Designing a nanobody against a four-helix bundle protein

How does a binder grip a surface where charged and greasy side chains lie side by side? Covering the greasy ones is favorable, but covering a charge strips it of water, a cost usually repaid only by a polar partner. That is the problem at this site, made of helices and a connecting loop, on a four-helix bundle protein from unclassified Candidatus Saccharibacteria. Nothing here was measured: structures and outcomes alike are computed predictions.

Target sequence: MNISQIKAQKLEDRMMVFAVSCIDLARNTSKTAENKVILNQLVRAASSVGANYTEANNAISKLDFRNKLYIAKKEAEESRYWLRLLGMSNPEVETAELVNESTELLLILQKSVSTLKNGN

Starting nanobody: QVQLVESGGGSVQAGGSLRLSCAASGSLIRILLMGWYRQAPGKQRELVAAITSSGSPQYADFVKGRFTISRDNAKNTVYLQMNSLKPEDTAVYYCKAKVTRESNPDYLYSYWGQGTQVTVSS

Computed backbone of the complex, before any changes:
Amino acid sequence: MNISQIKAQKLEDRMMVFAVSCIDLARNTSKTAENKVILNQLVRAASSVGANYTEANNAISKLDFRNKLYIAKKEAEESRYWLRLLGMSNPEVETAELVNESTELLLILQKSVSTLKNGN
Amino acid sequence: QVQLVESGGGSVQAGGSLRLSCAASGSLIRILLMGWYRQAPGKQRELVAAITSSGSPQYADFVKGRFTISRDNAKNTVYLQMNSLKPEDTAVYYCKAKVTRESNPDYLYSYWGQGTQVTVSS
Repeated sequence: MNISQIKAQKLEDRMMVFAVSCIDLARNTSKTAENKVILNQLVRAASSVGANYTEANNAISKLDFRNKLYIAKKEAEESRYWLRLLGMSNPEVETAELVNESTELLLILQKSVSTLKNGN
Repeated sequence: QVQLVESGGGSVQAGGSLRLSCAASGSLIRILLMGWYRQAPGKQRELVAAITSSGSPQYADFVKGRFTISRDNAKNTVYLQMNSLKPEDTAVYYCKAKVTRESNPDYLYSYWGQGTQVTVSS
């Protein structure tokens, strides 16, 4: 396993931890009607970050790789939106660490999308 | 660096009133949400009231119209008017702010005040 494969696996693991953390947050948030909607969207988006990144790492073409990476980036953006909405509508729910982690994942994915010369 | 300065705590008889203030200071920040939490001995810290920068308030169920949160945007200050106080309201009251920084607006930060004691005697 080369250095690029190790870095990809570490990022996949990090994205798994992010998704699990969002699931744990959802489990511990009160289940009002509006919160059920927000939490469902959050869990879907958060789990999709790693799912699409894993698919990108198994892509058979540069175009497929870039498309899956872009989708993973969009899911990180969406996760951040739902986390911010959740924290604003539920002052007692602490969302800062997950908002900031989704921002970090977003920046990593944006850098990868922007590095187009060889499709790293 | 953001600092939260609380004032207005103290002792009062049941049925009385107190007004808490929390002033937020710091340069190049945007305050998204400010609020009040309380912690009685042996209990977990709980939300009392919070207010957005647009003035939209939220209250815990136990408040039942007895407390009113308000804000002065020009001073970055929130107030908690506490009326009809009960011995059960005895706790340390903490101010909390959720902010972004103008240089890095995609990141969210939470800050707490040092707390102010409210004591309501029978």

Numbering runs sequentially along each chain, without an antibody scheme. Every substitution is in the binder and is made on the reference, the best design so far.

1. Is there any binding penalty from L32W+L33Q+L108F? Yes, a penalty is predicted. In CDR1, W32 still meets target M88 and Q33 still meets target P91. In CDR3, F108 keeps the leucine's contacts with target A96, V99 and N100. The larger rings find no new partners, while binder K98 loses a hydrogen bond to the backbone of target V93. No single substitution can be blamed, and the starting design remains the reference.

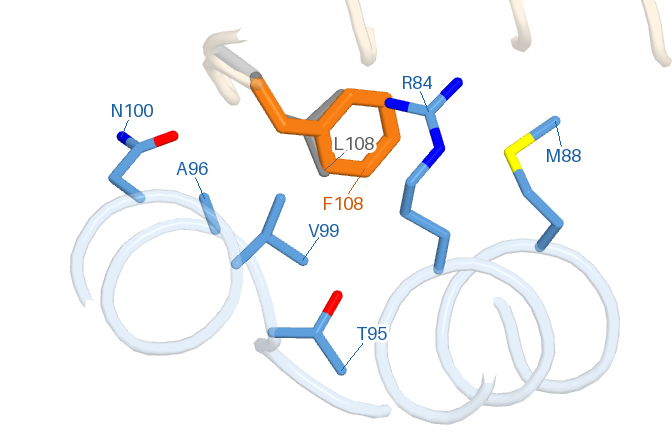
L108F near target R84, A96, V99 and N100, with the old side chain gray, the new one orange and target residues blue. The close-ups each come from a single predicted structure, whose polar contacts are dashed; the discussion ignores those that don't recur across predictions.

2. Does the L108E variant bind the target more tightly than the reference? Yes, far more tightly, by prediction. Like the leucine, glutamate lies against target A96 and V99 and hydrogen-bonds through its backbone to target N100, but it adds a salt bridge to target R84. Its carbon stem apparently does the greasy work while its tip pairs with the arginine. L108E is carried forward.

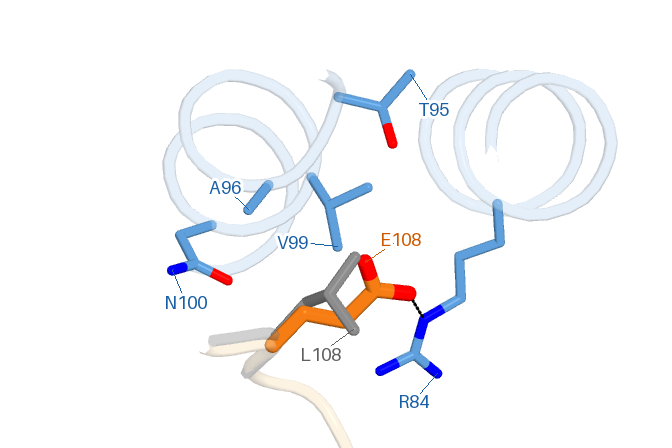
L108E with target R84, A96, V99 and N100.

3. What does Q58M+V99I+D106L do to binding? It enhances predicted binding. In CDR3, L106 gives up the aspartate's salt bridge to target R80, but rests against target R80 and T103 and hydrogen-bonds to both through its backbone. In CDR2, M58 stays against target S89 and P91 without the glutamine's bond to the target M88 backbone. Binder position 99 has no steady contact either way. A closer fit at 106 may help, though nothing isolates it. All three join the reference.

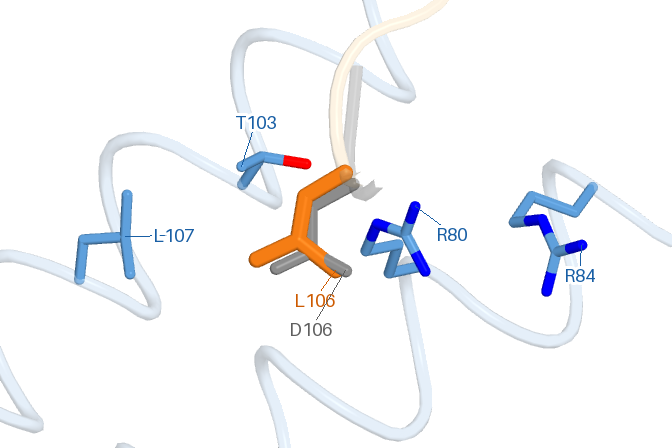
D106L with target R80, R84, T103 and L107.

4. Does L33F+M58A+K96D carry a binding penalty? Yes, a large one is predicted. Binder K96 has a salt bridge to target E94, and aspartate replaces that attraction with like charges close together. F33 shifts from target P91 to G87 and M88, while the short A58 only grazes target P91. Binder L32, L47 and T52 also lose their loop contacts. Repulsion and a disturbed fit probably both contribute, and the reference stays.

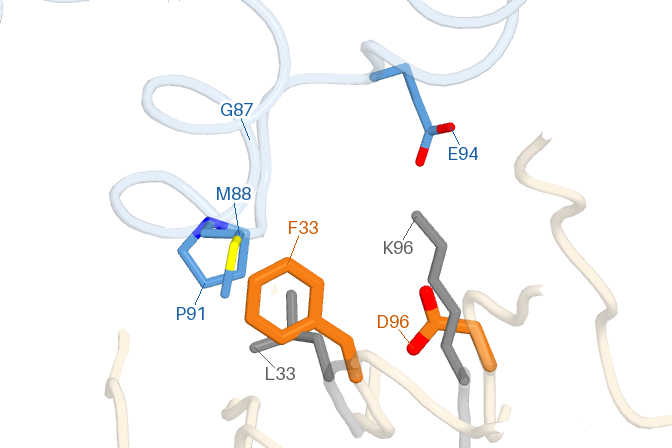
L33F and K96D with target G87, M88, P91 and E94.

5. Does the L33W variant bind more tightly than the reference? No, its predicted binding is far weaker. Tryptophan touches target P91 as leucine does, but binder T52 loses contact with target M88. The likely reading is that there is too little room here for a large ring, which pushes the neighboring CDR2 off the target loop.

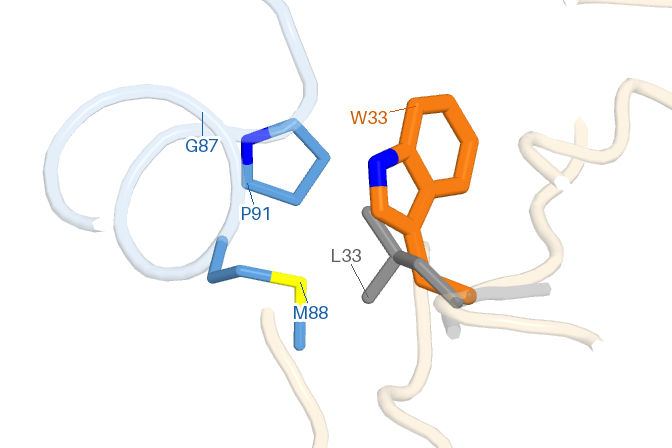
L33W with target G87, M88 and P91.

6. How does S54G affect binding? It leaves predicted binding essentially unchanged. Neither serine nor glycine at this CDR2 position makes steady contact with the target, so there seems to be little to gain or lose. The reference keeps its serine.

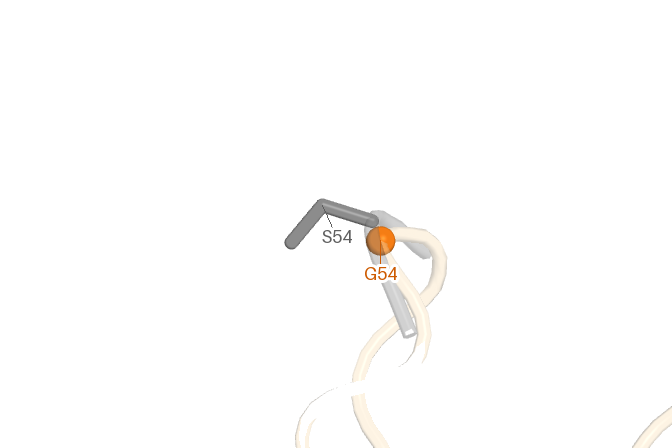
S54G, with no target residue close enough to be drawn.

7. Is there a binding penalty for A50S+Y107M+E108M? Yes, a large predicted one, and the binder can no longer be placed reliably. In the reference, binder A50 touches target P91, and binder Y107 spans target N100, T103, E104 and L107, hydrogen-bonding to E104. Methionine can supply neither that hydroxyl nor the charge that binder E108 offers target R84. Losing these neighboring anchors together plausibly explains the result.

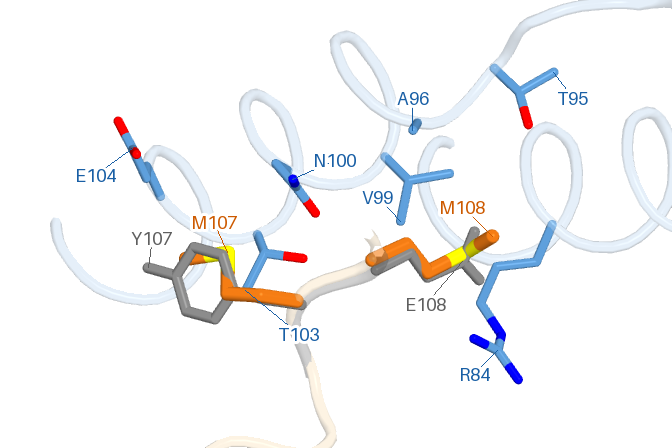
Y107M and E108M with target R84, V99, N100, T103 and E104.

8. Does M58N+Y107R+E108L give tighter binding than the reference? No, far weaker binding is predicted, with an uncertain pose. Leucine at 108 forfeits the salt bridge to target R84, as round 2 implies. Arginine could in principle pair with target E104, but lacks the tyrosine's broad ring. Asparagine is shorter and more polar than the methionine beside target S89 and P91. Their separate effects cannot be read.

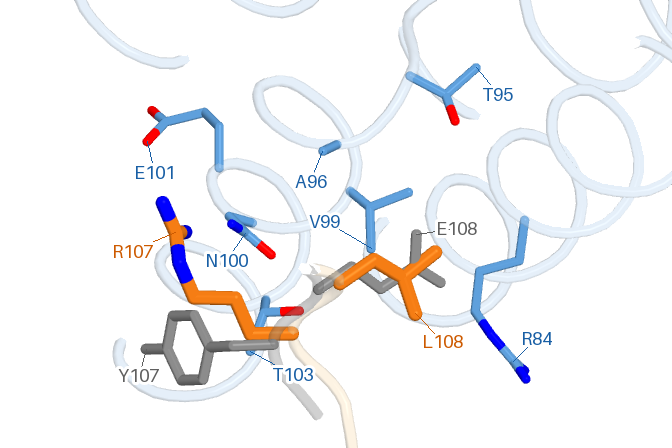
E108L and Y107R, laid onto the earlier design's pose, with target R84, V99, N100 and T103.

9. What effect does L33A+P57T+K98L have on binding? It greatly impairs predicted binding, and no dependable pose emerges. Alanine removes most of the side chain that meets target P91, and leucine cannot make binder K98's hydrogen bond to target T95. Binder P57 has no steady target contact, although proline may stiffen CDR2. The cause remains unresolved.

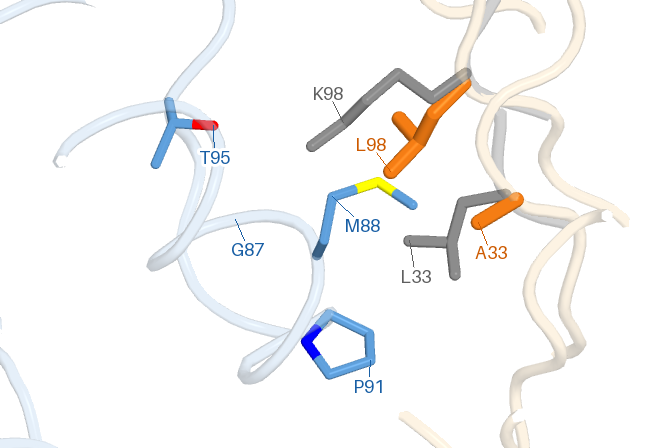
K98L and L33A, laid onto the earlier design's pose, with target G87, M88, P91 and T95.

10. Is any binding penalty attached to L33Q+T52S+Y107H? Yes, the prediction shows one. Q33 gains a hydrogen bond to the backbone of target M88, but S52 in CDR2 only brushes that residue and binder L32 loses it. H107 keeps the hydrogen bond to target E104 yet covers less helix, no longer reaching target L107. The lost surface contact may outweigh the new bond.

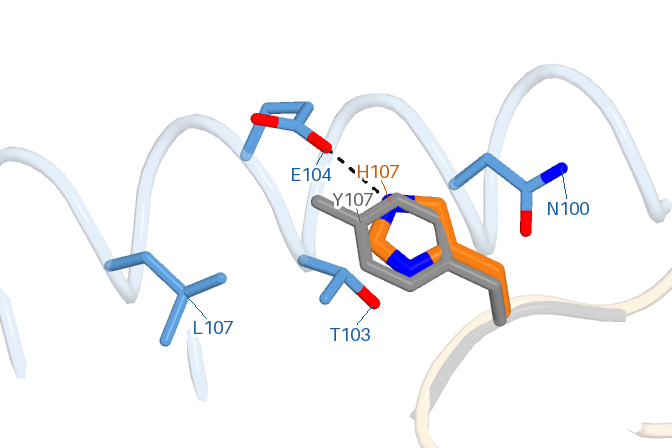
Y107H with target N100, T103, E104 and L107.

11. Does the E108S variant hold the target more tightly than the reference? No, predicted binding is far weaker, and the binder's position becomes doubtful. Serine has neither the charge to pair with target R84 nor much carbon to lay against target V99. Because it comes alone, this substitution supports the glutamate's role as an anchor.

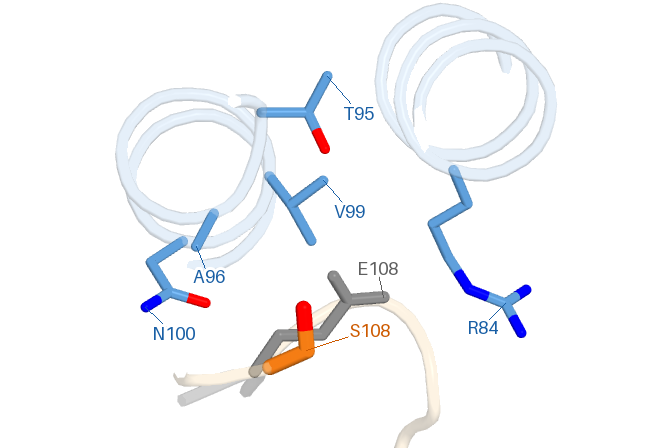
E108S, laid onto the earlier design's pose, with target R84, A96, V99 and N100.

12. What does L33T+M58R+K98L do to binding? It enhances binding in the prediction. R58 trades the methionine's nonpolar contacts for a salt bridge to target E92 and a hydrogen bond to the target S89 backbone. The compact T33 touches target M88 as well as P91, and binder S53 gains a backbone-to-backbone bond with target M88. L98 loses the lysine's bond to target T95, so that bond appears dispensable here. The credit cannot be divided, and all three enter the reference.

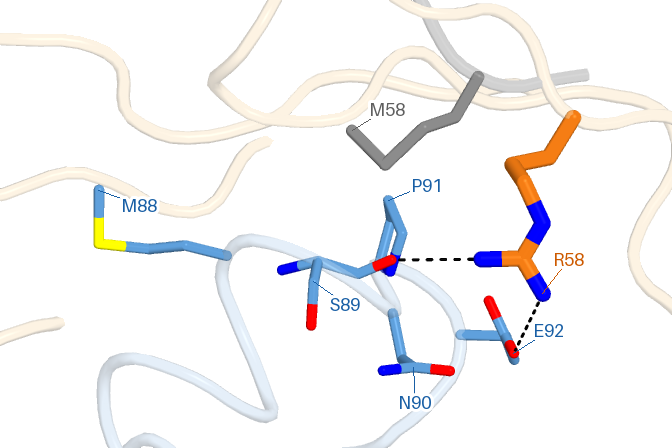
M58R with target M88, S89, P91 and E92.

13. Does T33I+I51D+Y109E bring a binding penalty? Yes, one is predicted. I33 keeps the threonine's contacts with target M88 and P91. Binder I51 and Y109 only skim the target, and the acids replacing them make no steady contact. Binder S53 also loses its backbone bond to target M88. An acid at 51, normally an inward-facing position, might unsettle CDR2, but this is not tested alone.

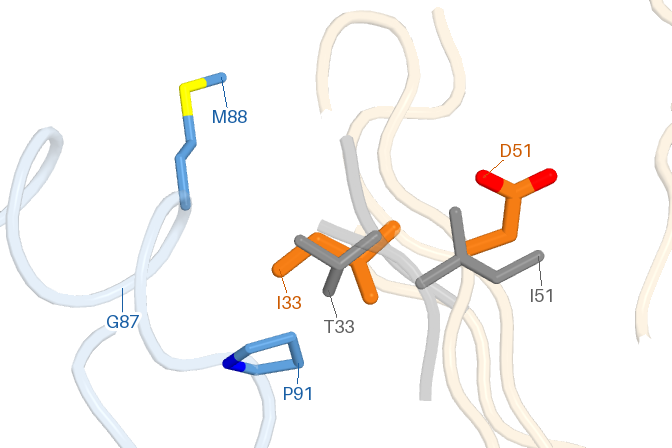
T33I and I51D with target G87, M88 and P91.

14. Is the T33L+Y107R+E108L variant a tighter binder than the reference? No, it is predicted to be far weaker, with no trustworthy placement. Position 33 returns to a leucine that earlier references tolerate, while the CDR3 pair repeats round 8. Suspicion therefore falls on losing the tyrosine's hold on target N100, T103 and E104 together with the salt bridge to target R84.

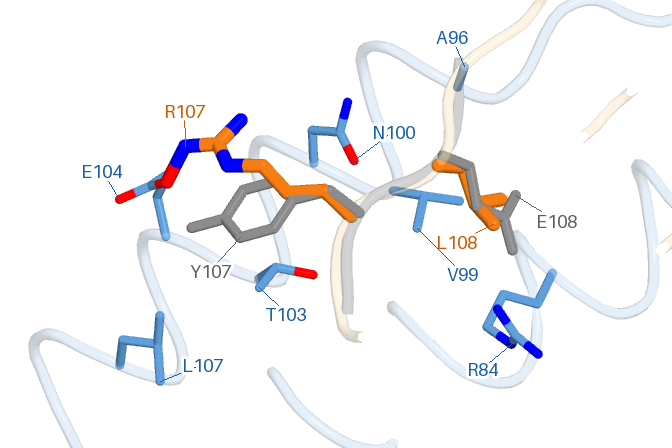
Y107R and E108L with target R84, V99, N100, T103 and E104.

15. How does E108R change binding? It severely impairs predicted binding and leaves the pose unsettled. The substitution removes the salt bridge and puts a positive charge where target R84 would be expected to repel it. Arginine has a long carbon stem too, so length alone does not seem to be enough.

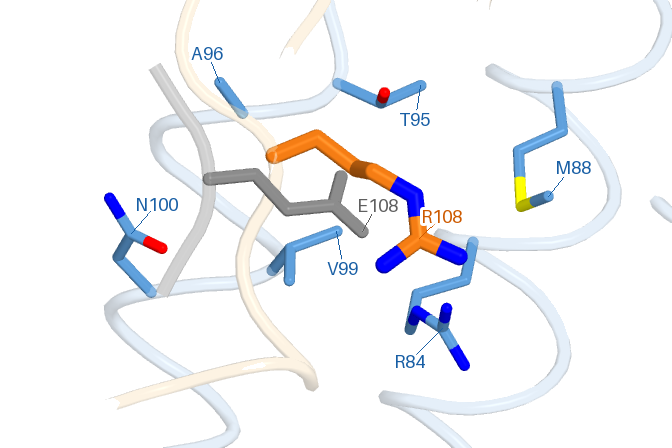
E108R, laid onto the earlier design's pose, with target R84, A96, V99 and N100.

16. Is there a binding penalty from S53D+L106V+S110N? Yes, a large one is computed. V106 preserves the leucine's contacts with target R80 and T103. D53, however, loses all of the serine's hold on target M88, including hydrogen bonds to its backbone, and N110 in CDR3 drops the serine's bond to target E94. Binder T33 and T52 lose loop contacts too. This points toward the replaced serines, without separating them.

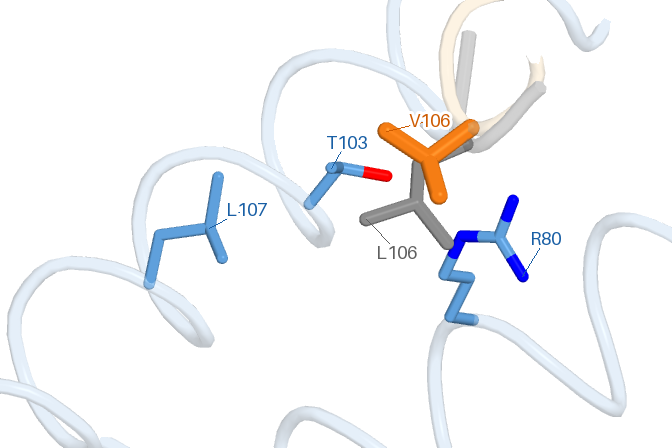
L106V with target R80, T103 and L107.

17. Does the A50L+R58K+Y107N variant bind more tightly than the reference? No, far more weakly, by prediction. N107 retains only target N100, losing T103 and the hydrogen bond to E104. K58 keeps the salt bridge to target E92 but not the bond to the target S89 backbone. The bulkier L50 reaches target E92 as well as P91, while framework Y37 of the binder loses its bond to the target P91 backbone. Both the helix and loop contacts appear to suffer.

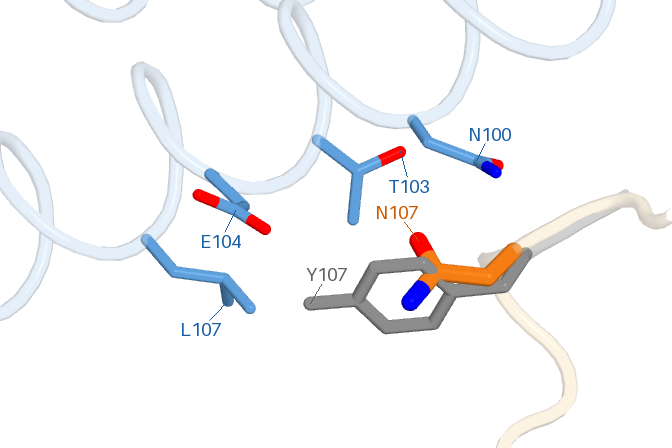
Y107N with target N100, T103, E104 and L107.

The best design overall is the one from round 12, which differs from the start by L33T+Q58R+K98L+V99I+D106L+L108E. It has a confidently modelled interface and is predicted to bind far better than the starting nanobody.

Final nanobody: QVQLVESGGGSVQAGGSLRLSCAASGSLIRILTMGWYRQAPGKQRELVAAITSSGSPRYADFVKGRFTISRDNAKNTVYLQMNSLKPEDTAVYYCKALITRESNPLYEYSYWGQGTQVTVSS

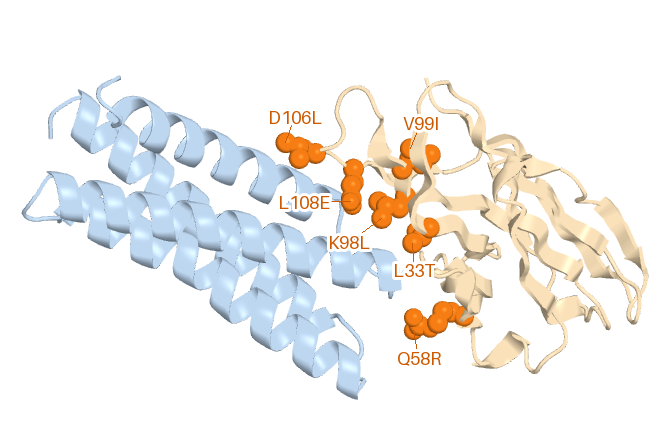
The whole final complex, with the target pale blue, the binder pale orange and side chains that differ from the start as orange spheres.

What does this target want from a binder? On the helices, the predictions favor glutamate at binder 108, pairing with target R84 while lying against target V99. This is the best-isolated gain. Beside it they favor tyrosine at 107, covering target N100 and T103 and bonding to target E104, although its replacements always come with other changes. Binder 106 works through its backbone and contact with target T103, and need not be acidic.

Around the target loop from M88 to E94, they favor compact residues and polar partners. In the binder, these are threonine at 33 and 52, alanine at 50, serine at 53 and framework Y37 for the loop's backbone, arginine at 58 for target E92, and K96 and S110 for target E94. Most of this evidence comes from combined substitutions and modelled contacts.

The predictions argue most directly against tryptophan at binder 33 and serine or arginine at 108. Less directly, they discourage an acid at binder 96 or 53, and any loss of the tyrosine's broad coverage at 107.